How can a binder grip a greasy patch bordered by acids? On this antibiotic biosynthesis monooxygenase from Pseudomonadota, the site mixes hydrophobic side chains, glutamates and an exposed strand, so burying it means accommodating polar groups too.

Target: MTTMVTLEFPMKDGMQSGFLELLGGALADTRAFDGCIKVETFSETDGSSVLLVEHWKSRKHQEAYFQWRIETGLVALIEPYMAGAPITKYYEIRAE

Starting nanobody: EVQLVESGGGLVQAGGSLRLSCVASGIDIEDGILAWYRQPPGNERDWVATIGEVKAVYADSVKGRFTVSRDNAKNTLYLQMNSLEPEDTATYYCWDWYESIWGQGTLVTVSS

The predicted pose of the binder on its target:
Amino acid sequence: MTTMVTLEFPMKDGMQSGFLELLGGALADTRAFDGCIKVETFSETDGSSVLLVEHWKSRKHQEAYFQWRIETGLVALIEPYMAGAPITKYYEIRAE
Amino acid sequence: EVQLVESGGGLVQAGGSLRLSCVASGIDIEDGILAWYRQPPGNERDWVATIGEVKAVYADSVKGRFTVSRDNAKNTLYLQMNSLEPEDTATYYCWDWYESIWGQGTLVTVSS
Repeated sequence: MTTMVTLEFPMKDGMQSGFLELLGGALADTRAFDGCIKVETFSETDGSSVLLVEHWKSRKHQEAYFQWRIETGLVALIEPYMAGAPITKYYEIRAE
Repeated sequence: EVQLVESGGGLVQAGGSLRLSCVASGIDIEDGILAWYRQPPGNERDWVATIGEVKAVYADSVKGRFTVSRDNAKNTLYLQMNSLEPEDTATYYCWDWYESIWGQGTLVTVSS
């Protein structure tokens, strides 16, 4: 079942632009990962967060992608930019 | 309802060891991505370690001293902390990546 996922990154002061550059390099691999349909990047206008909106063929596909990122060192790469842990939410796509 | 409950914090002398526990309910940690964070007094929460299904990764400041493990039968995440330094003084939090929830934290104080 197609799943929408949001991933919100709380930014340390002044770190949003550098983080967006990091994402620009990383998201090619995300988009190529098995089951990824679409990824959109949003920056909060006051610089305080970055939001990814992702569509995956299923939640299990995104969980496999998450496991791959964790085990290949994503947290260490993003830690200097982060004010706290990233926030993940999973959504069903509704017919309404 | 998903809950994470940390325990095992306390006062320890520099060079000592301590094991923290995080008991999960409402989720199975076997398939999860779980993390330890810590918040030193007056500071933001800092990443300590994350464990996926097969592998843990650590912040540079704790590599070689801290070990994350889990006991799937007890649905419990552990943080073994060795060679503790005063800089390790913090409230330690368990965090679940998929649900994006925190435990209440457990205080570790390392005295010189």

Numbering is sequential along each chain. The target offers helical Phe66, Ile70 and Val75, flanked by Glu63, Gln67, Glu71 and Glu79, then a loop and strand from Ala85 to Tyr90. All mutations are in the binder. Structures and binding effects alike come from computation, not measurement.

## Mutant 1

What happens with valine 54 to lysine in CDR2 and tryptophan 95 to valine in CDR3?

Result: The pair is predicted to boost binding and becomes the current lead. Lys54 adds a salt bridge where valine only packed against target Glu71, plausibly outweighing the lost tryptophan packing on target Ala85 and Pro86.

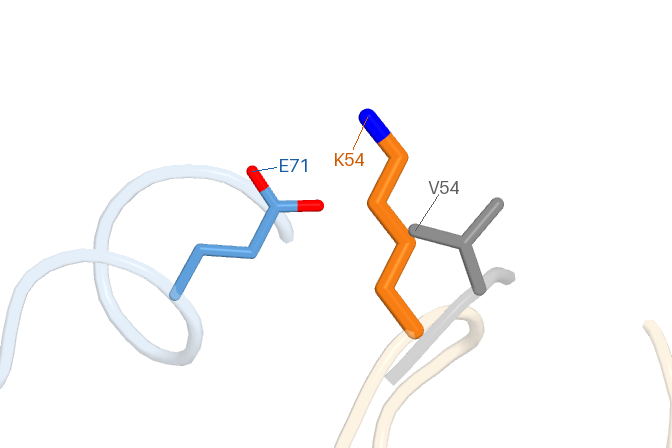
Valine 54 to lysine by Glu71, with old side chain gray, new orange and target blue. Here and below, any dashes link polar atoms that lie close in one sampled model; some don't hold up in repeat predictions, and the text doesn't count them.

## Mutant 2

What about aspartate 31 to arginine in CDR1, glutamate 53 to threonine and tyrosine 98 to aspartate?

Result: This ranks worse. Asp98 gains backbone hydrogen bonds with target Thr88 but loses tyrosine's contacts with Glu63 and Gln67. An acid may suit this acidic neighborhood poorly.

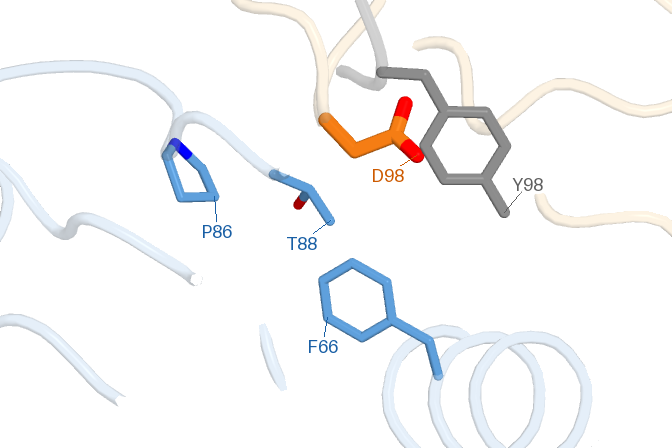
Tyrosine 98 to aspartate near target Phe66 and Thr88, old binder overlaid on the new pose.

## Mutant 3

How do glycine 52 to alanine, glutamate 53 to lysine and tryptophan 97 to phenylalanine fare?

Result: The calculation favors them, making this the current lead. Ala52 packs against target Ile70 and Glu71, which suggests a small gap filled. Phe97 adds Ile70 to tryptophan's hydrophobic partners, while Lys53 keeps a backbone bond to Gln67. Any could contribute.

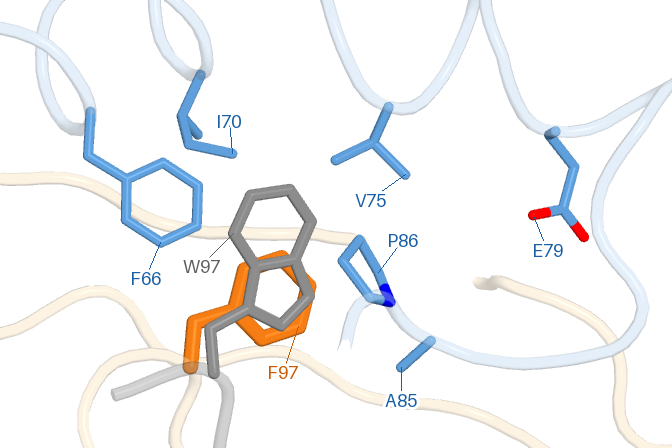
Tryptophan 97 to phenylalanine among target Phe66, Ile70, Val75 and Pro86.

## Mutant 4

What follows from lysine 53 to arginine, lysine 54 to glycine and valine 57 to serine?

Result: The mutant ranks far worse. Gly54 lets go of target Glu71, Arg53 trades the Gln67 hydrogen bond for packing, and Ser57 makes no lasting contact. CDR2's hold on the helix apparently loosens.

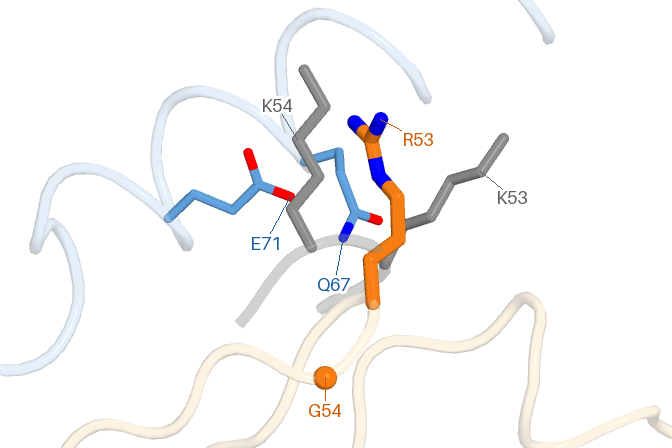
Lysine 53 to arginine and lysine 54 to glycine near target Gln67 and Glu71.

## Mutant 5

How about valine 57 to isoleucine with serine 100 to threonine?

Result: These are computed to be strongly unfavorable. Val57 grazed the target helix, and Ser100 hydrogen-bonded to target Thr88's backbone. Each gains just one carbon, but no reliable pose emerges to explain the drop.

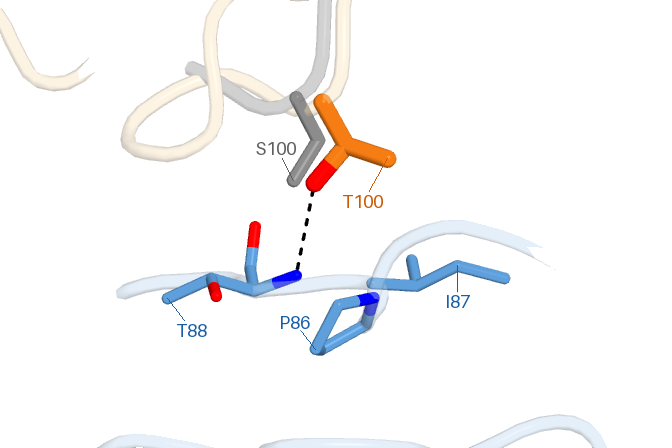
Serine 100 to threonine by target Ile87 and Thr88.

## Mutant 6

What do aspartate 31 to glutamine and phenylalanine 97 to serine do?

Result: They are predicted to diminish binding sharply. Ser97 keeps target Phe66 but loses Ile70, Val75 and Pro86, probably leaving that patch uncovered. Gln31 drops the backbone bond to Gln67.

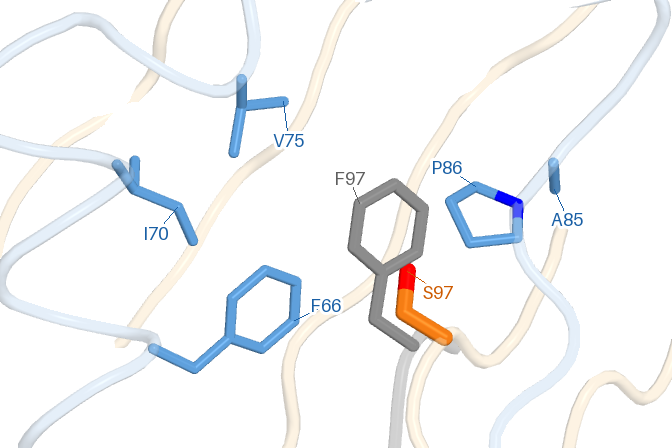
Phenylalanine 97 to serine by target Phe66, Ile70, Val75 and Pro86.

## Mutant 7

And threonine 50 to leucine, phenylalanine 97 to leucine and tyrosine 98 to asparagine?

Result: The calculation strongly disfavors them. Leu50 moves from target Ile70 to Val75, Leu97 keeps only Phe66, and Asn98 merely brushes its neighbors. Hydrophobicity alone may not replace a ring's breadth.

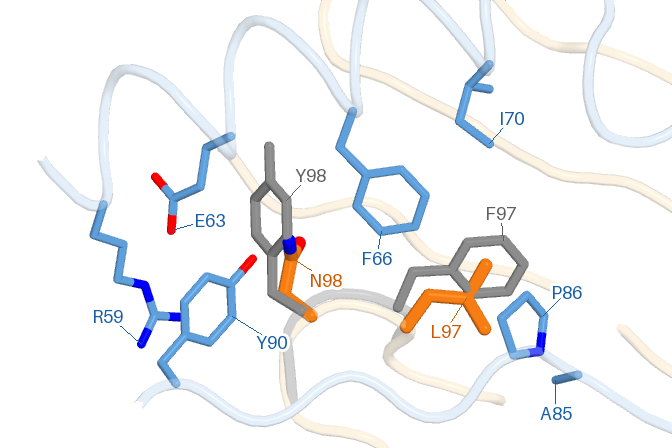
Phenylalanine 97 to leucine and tyrosine 98 to asparagine around target Phe66.

## Mutant 8

What comes of glycine 32 to proline, lysine 55 to glycine and serine 100 to leucine?

Result: This ranks far worse. Lys55 and Ser100 bonded to the target backbone at Glu71 and Thr88, which neither replacement side chain can do. The pose is too uncertain to establish a cause.

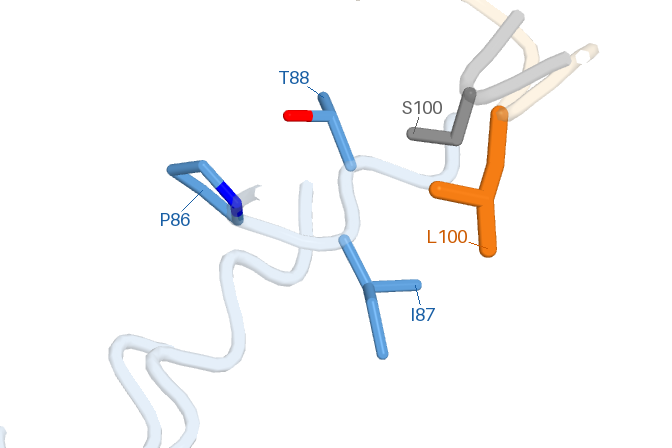
Serine 100 to leucine by target Ile87 and Thr88.

## Mutant 9

Where do alanine 56 to serine, valine 95 to tryptophan and phenylalanine 97 to tyrosine take us?

Result: The trio is computed to be favorable and becomes the current lead. Trp95 reaches target Ala85, as valine did not, a plausible gain. Tyr97 preserves the hydrophobic packing but loses the backbone bond to Thr88. Position 56 stays out of steady contact.

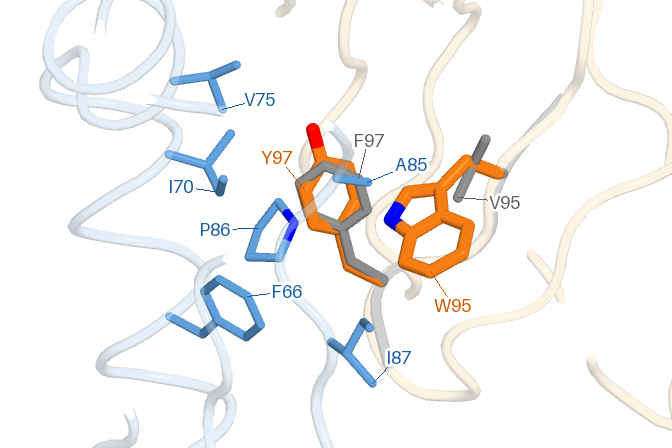
Phenylalanine 97 to tyrosine and valine 95 to tryptophan near target Phe66, Ala85 and Pro86.

## Mutant 10

What about glycine 32 to histidine, tyrosine 97 to asparagine and serine 100 to leucine?

Result: Predicted binding falls steeply. The ring covering target Phe66 and the hydroxyl facing Thr88 both go, though without a dependable pose the explanation stays open.

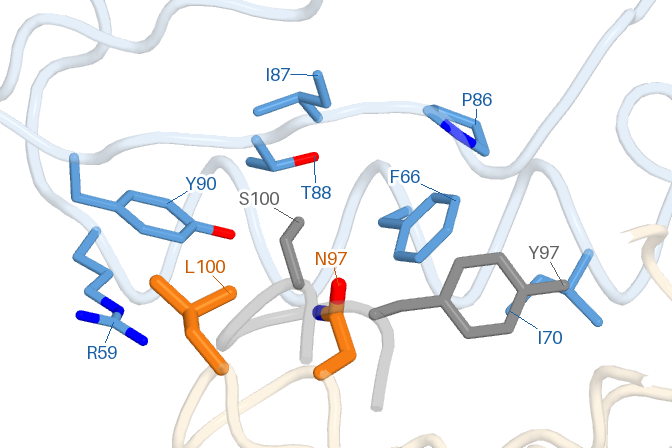
Tyrosine 97 to asparagine and serine 100 to leucine near target Phe66 and Thr88.

## Mutant 11

How do glycine 32 to alanine, alanine 52 to glycine and tyrosine 97 to phenylalanine compare?

Result: They rank worse. Phe97 keeps tyrosine's packing and regains the bond to target Thr88, while Ala32 still skims Gln67. Gly52 loses the packing on Ile70 and Glu71, so the missing methyl may matter.

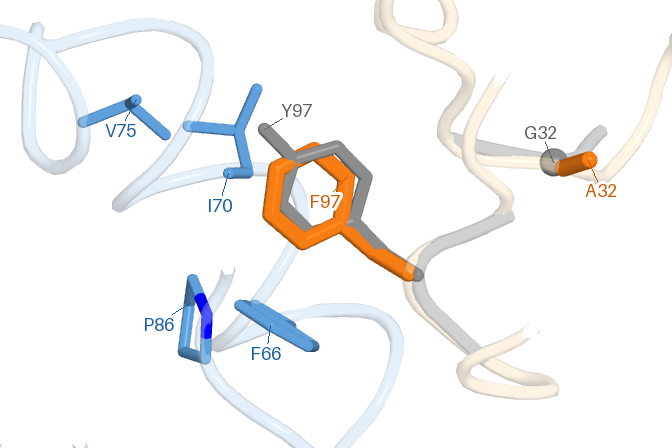
Tyrosine 97 to phenylalanine and glycine 32 to alanine, with target Phe66 and Ile70.

## Mutant 12

What of glycine 32 to alanine, lysine 55 to asparagine and serine 100 to asparagine?

Result: The set is strongly disfavored by the calculation. Asn55 still meets target Glu71, but Asn100 loses the Thr88 bond, and binder Asp31 and Lys53 release Gln67. Polarity alone seems insufficient at 100.

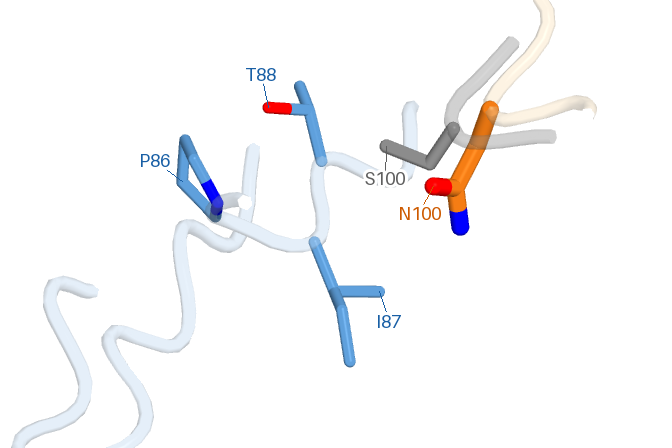
Serine 100 to asparagine by target Ile87 and Thr88.

## Mutant 13

What happens with lysine 55 to glutamine, tyrosine 97 to phenylalanine and serine 100 to threonine?

Result: This ranks far worse. Gln55 gains a bond to target Glu71's backbone, but Phe97 misses Ile70, and Thr100 packs against Thr88 without bonding. Its methyl may hinder the hydroxyl's placement.

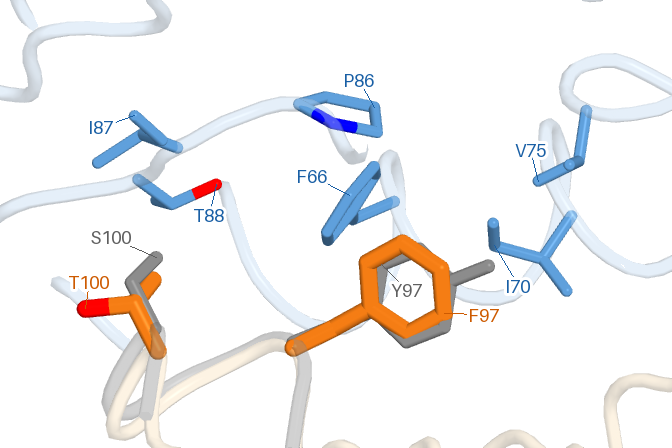
Tyrosine 97 to phenylalanine and serine 100 to threonine near target Ile70 and Thr88.

## Mutant 14

And alanine 52 to threonine, lysine 55 to asparagine and tyrosine 98 to asparagine?

Result: These are computed to be very unfavorable. Thr52 keeps alanine's contacts and Asn55 bonds to target Glu71's backbone. Asn98, however, exchanges broad packing and the Gln67 bond for a bond to Tyr90, probably a poor trade.

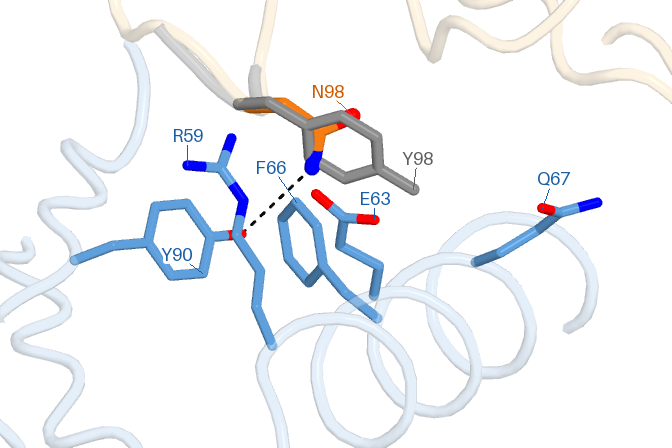
Tyrosine 98 to asparagine among target Glu63, Phe66, Gln67 and Tyr90.

## Mutant 15

How do valine 57 to alanine, tyrosine 97 to phenylalanine and tyrosine 98 to arginine fare?

Result: They are predicted to diminish binding greatly. Arg98 forms no salt bridge with nearby target Glu63 and gives up tyrosine's packing. Phe97 loses Ile70 and Val75, and Ala57 no longer grazes Ile70.

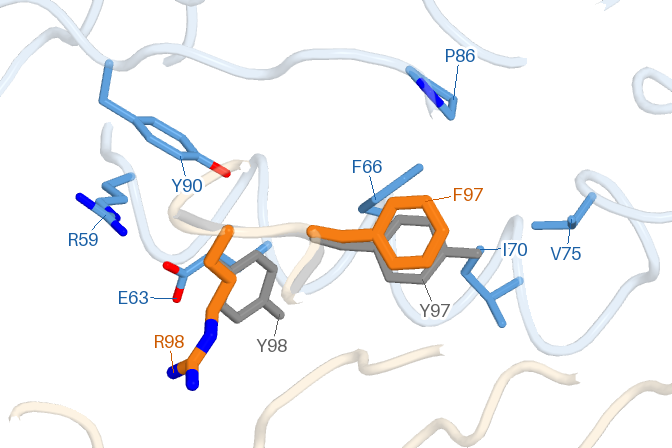
Tyrosine 97 to phenylalanine and tyrosine 98 to arginine near target Glu63 and Phe66.

## Mutant 16

What about tryptophan 95 to phenylalanine, tyrosine 97 to arginine and tyrosine 98 to tryptophan?

Result: The mutant ranks far worse. Phe95 adds target Ile87, and Arg97 bonds to Pro86 and Thr88 but abandons Ile70 and Val75. Trp98 loses Tyr90 and Gln67. The new bonds apparently cannot compensate.

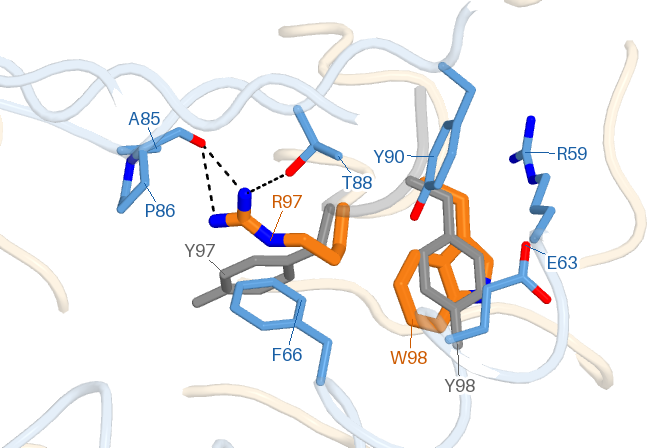
Tyrosine 97 to arginine and tyrosine 98 to tryptophan near target Phe66, Pro86 and Tyr90.

## Mutant 17

What follows from glycine 32 to leucine, lysine 53 to alanine and serine 100 to aspartate?

Result: The calculation heavily disfavors them. Contacts at 32 and 53 persist, but Asp100, a poor hydrogen donor, loses the bond to target Thr88. Binder Tyr97 also slips off Ile70, Val75 and Pro86.

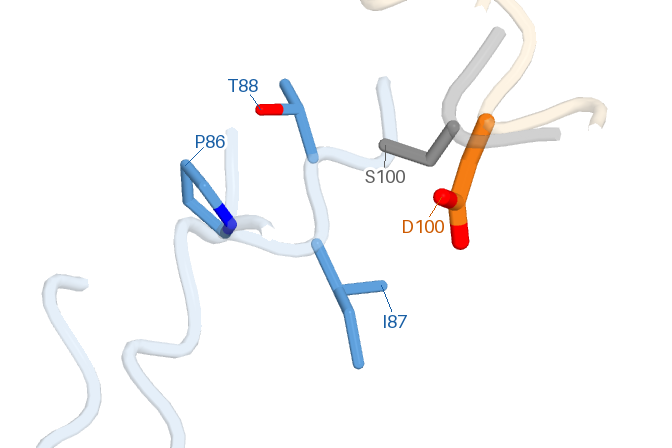
Serine 100 to aspartate by target Ile87 and Thr88.

## Mutant 18

What do isoleucine 33 to proline and tyrosine 97 to glycine do?

Result: Predicted binding drops sharply. Pro33 keeps target Phe66 and Ile70 but loses Gln67. Gly97 has no side chain to cover the hydrophobic patch, likely the larger cost.

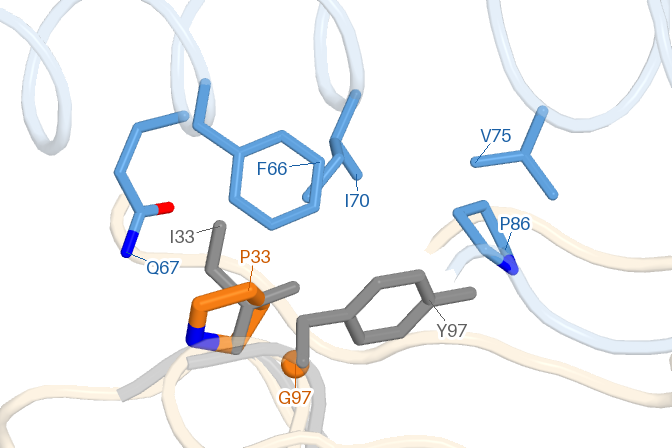
Isoleucine 33 to proline and tyrosine 97 to glycine near target Phe66, Gln67 and Ile70.

## Mutant 19

And tyrosine 97 to phenylalanine, tyrosine 98 to glutamine and serine 100 to aspartate?

Result: This ranks far worse. The pose shifts, Phe97 loses target Ile70 and Val75, Gln98 holds only Glu63, and Asp100 loses the Thr88 bond. CDR3 seems to weaken on both helix and strand.

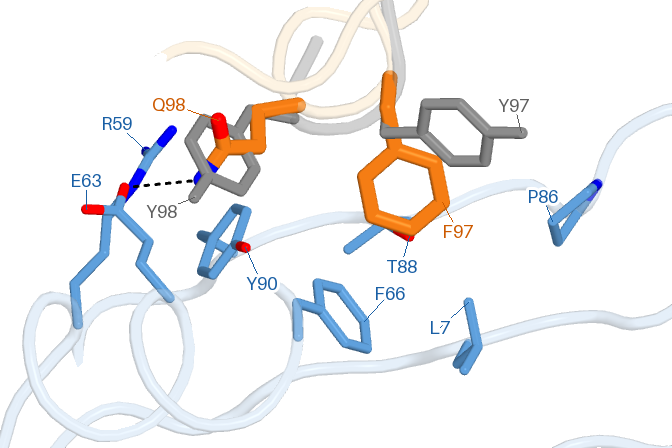
Tyrosine 97 to phenylalanine and tyrosine 98 to glutamine near target Glu63 and Phe66.

## What this target wants

Mutant 9 is the best overall, ranking far better than the start, with a confidently predicted interface. It carries Ala52, Lys53, Lys54, Ser56 and Tyr97, with Trp95 restored.

Final nanobody: EVQLVESGGGLVQAGGSLRLSCVASGIDIEDGILAWYRQPPGNERDWVATIAKKKSVYADSVKGRFTVSRDNAKNTLYLQMNSLEPEDTATYYCWDYYESIWGQGTLVTVSS

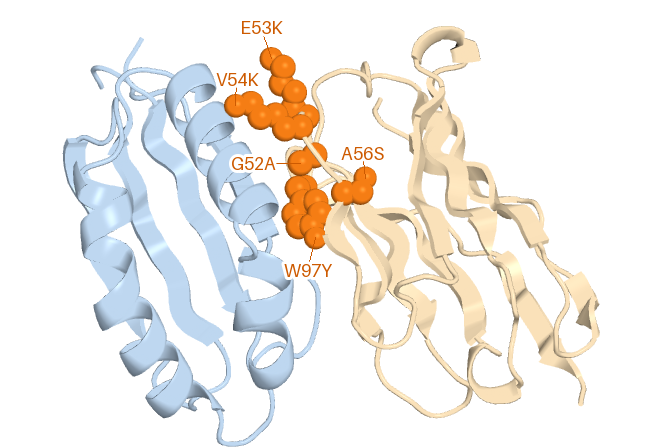
The final complex, target pale blue and binder pale orange, with changed side chains as orange spheres.

Because mutations always came in groups, individual preferences are inferences. The predictions favor an aromatic ring at binder position 97 over target Phe66, Ile70, Val75 and Pro86, tyrosine at 98 for packing plus a bond to Gln67, and a small serine at 100 bonding to Thr88's backbone. In CDR2 they favor alanine at 52 against Ile70 and lysines at 53 to 55 along the acidic helix. Binder Ile33 and Trp47 add hydrophobic contact with the helices, and Trp95 with Ala85.

The predictions argue against nonaromatic residues at 97, replacing Tyr98 or Ser100, and cutting CDR2 side chains back to glycine, even when new hydrogen bonds appear in exchange.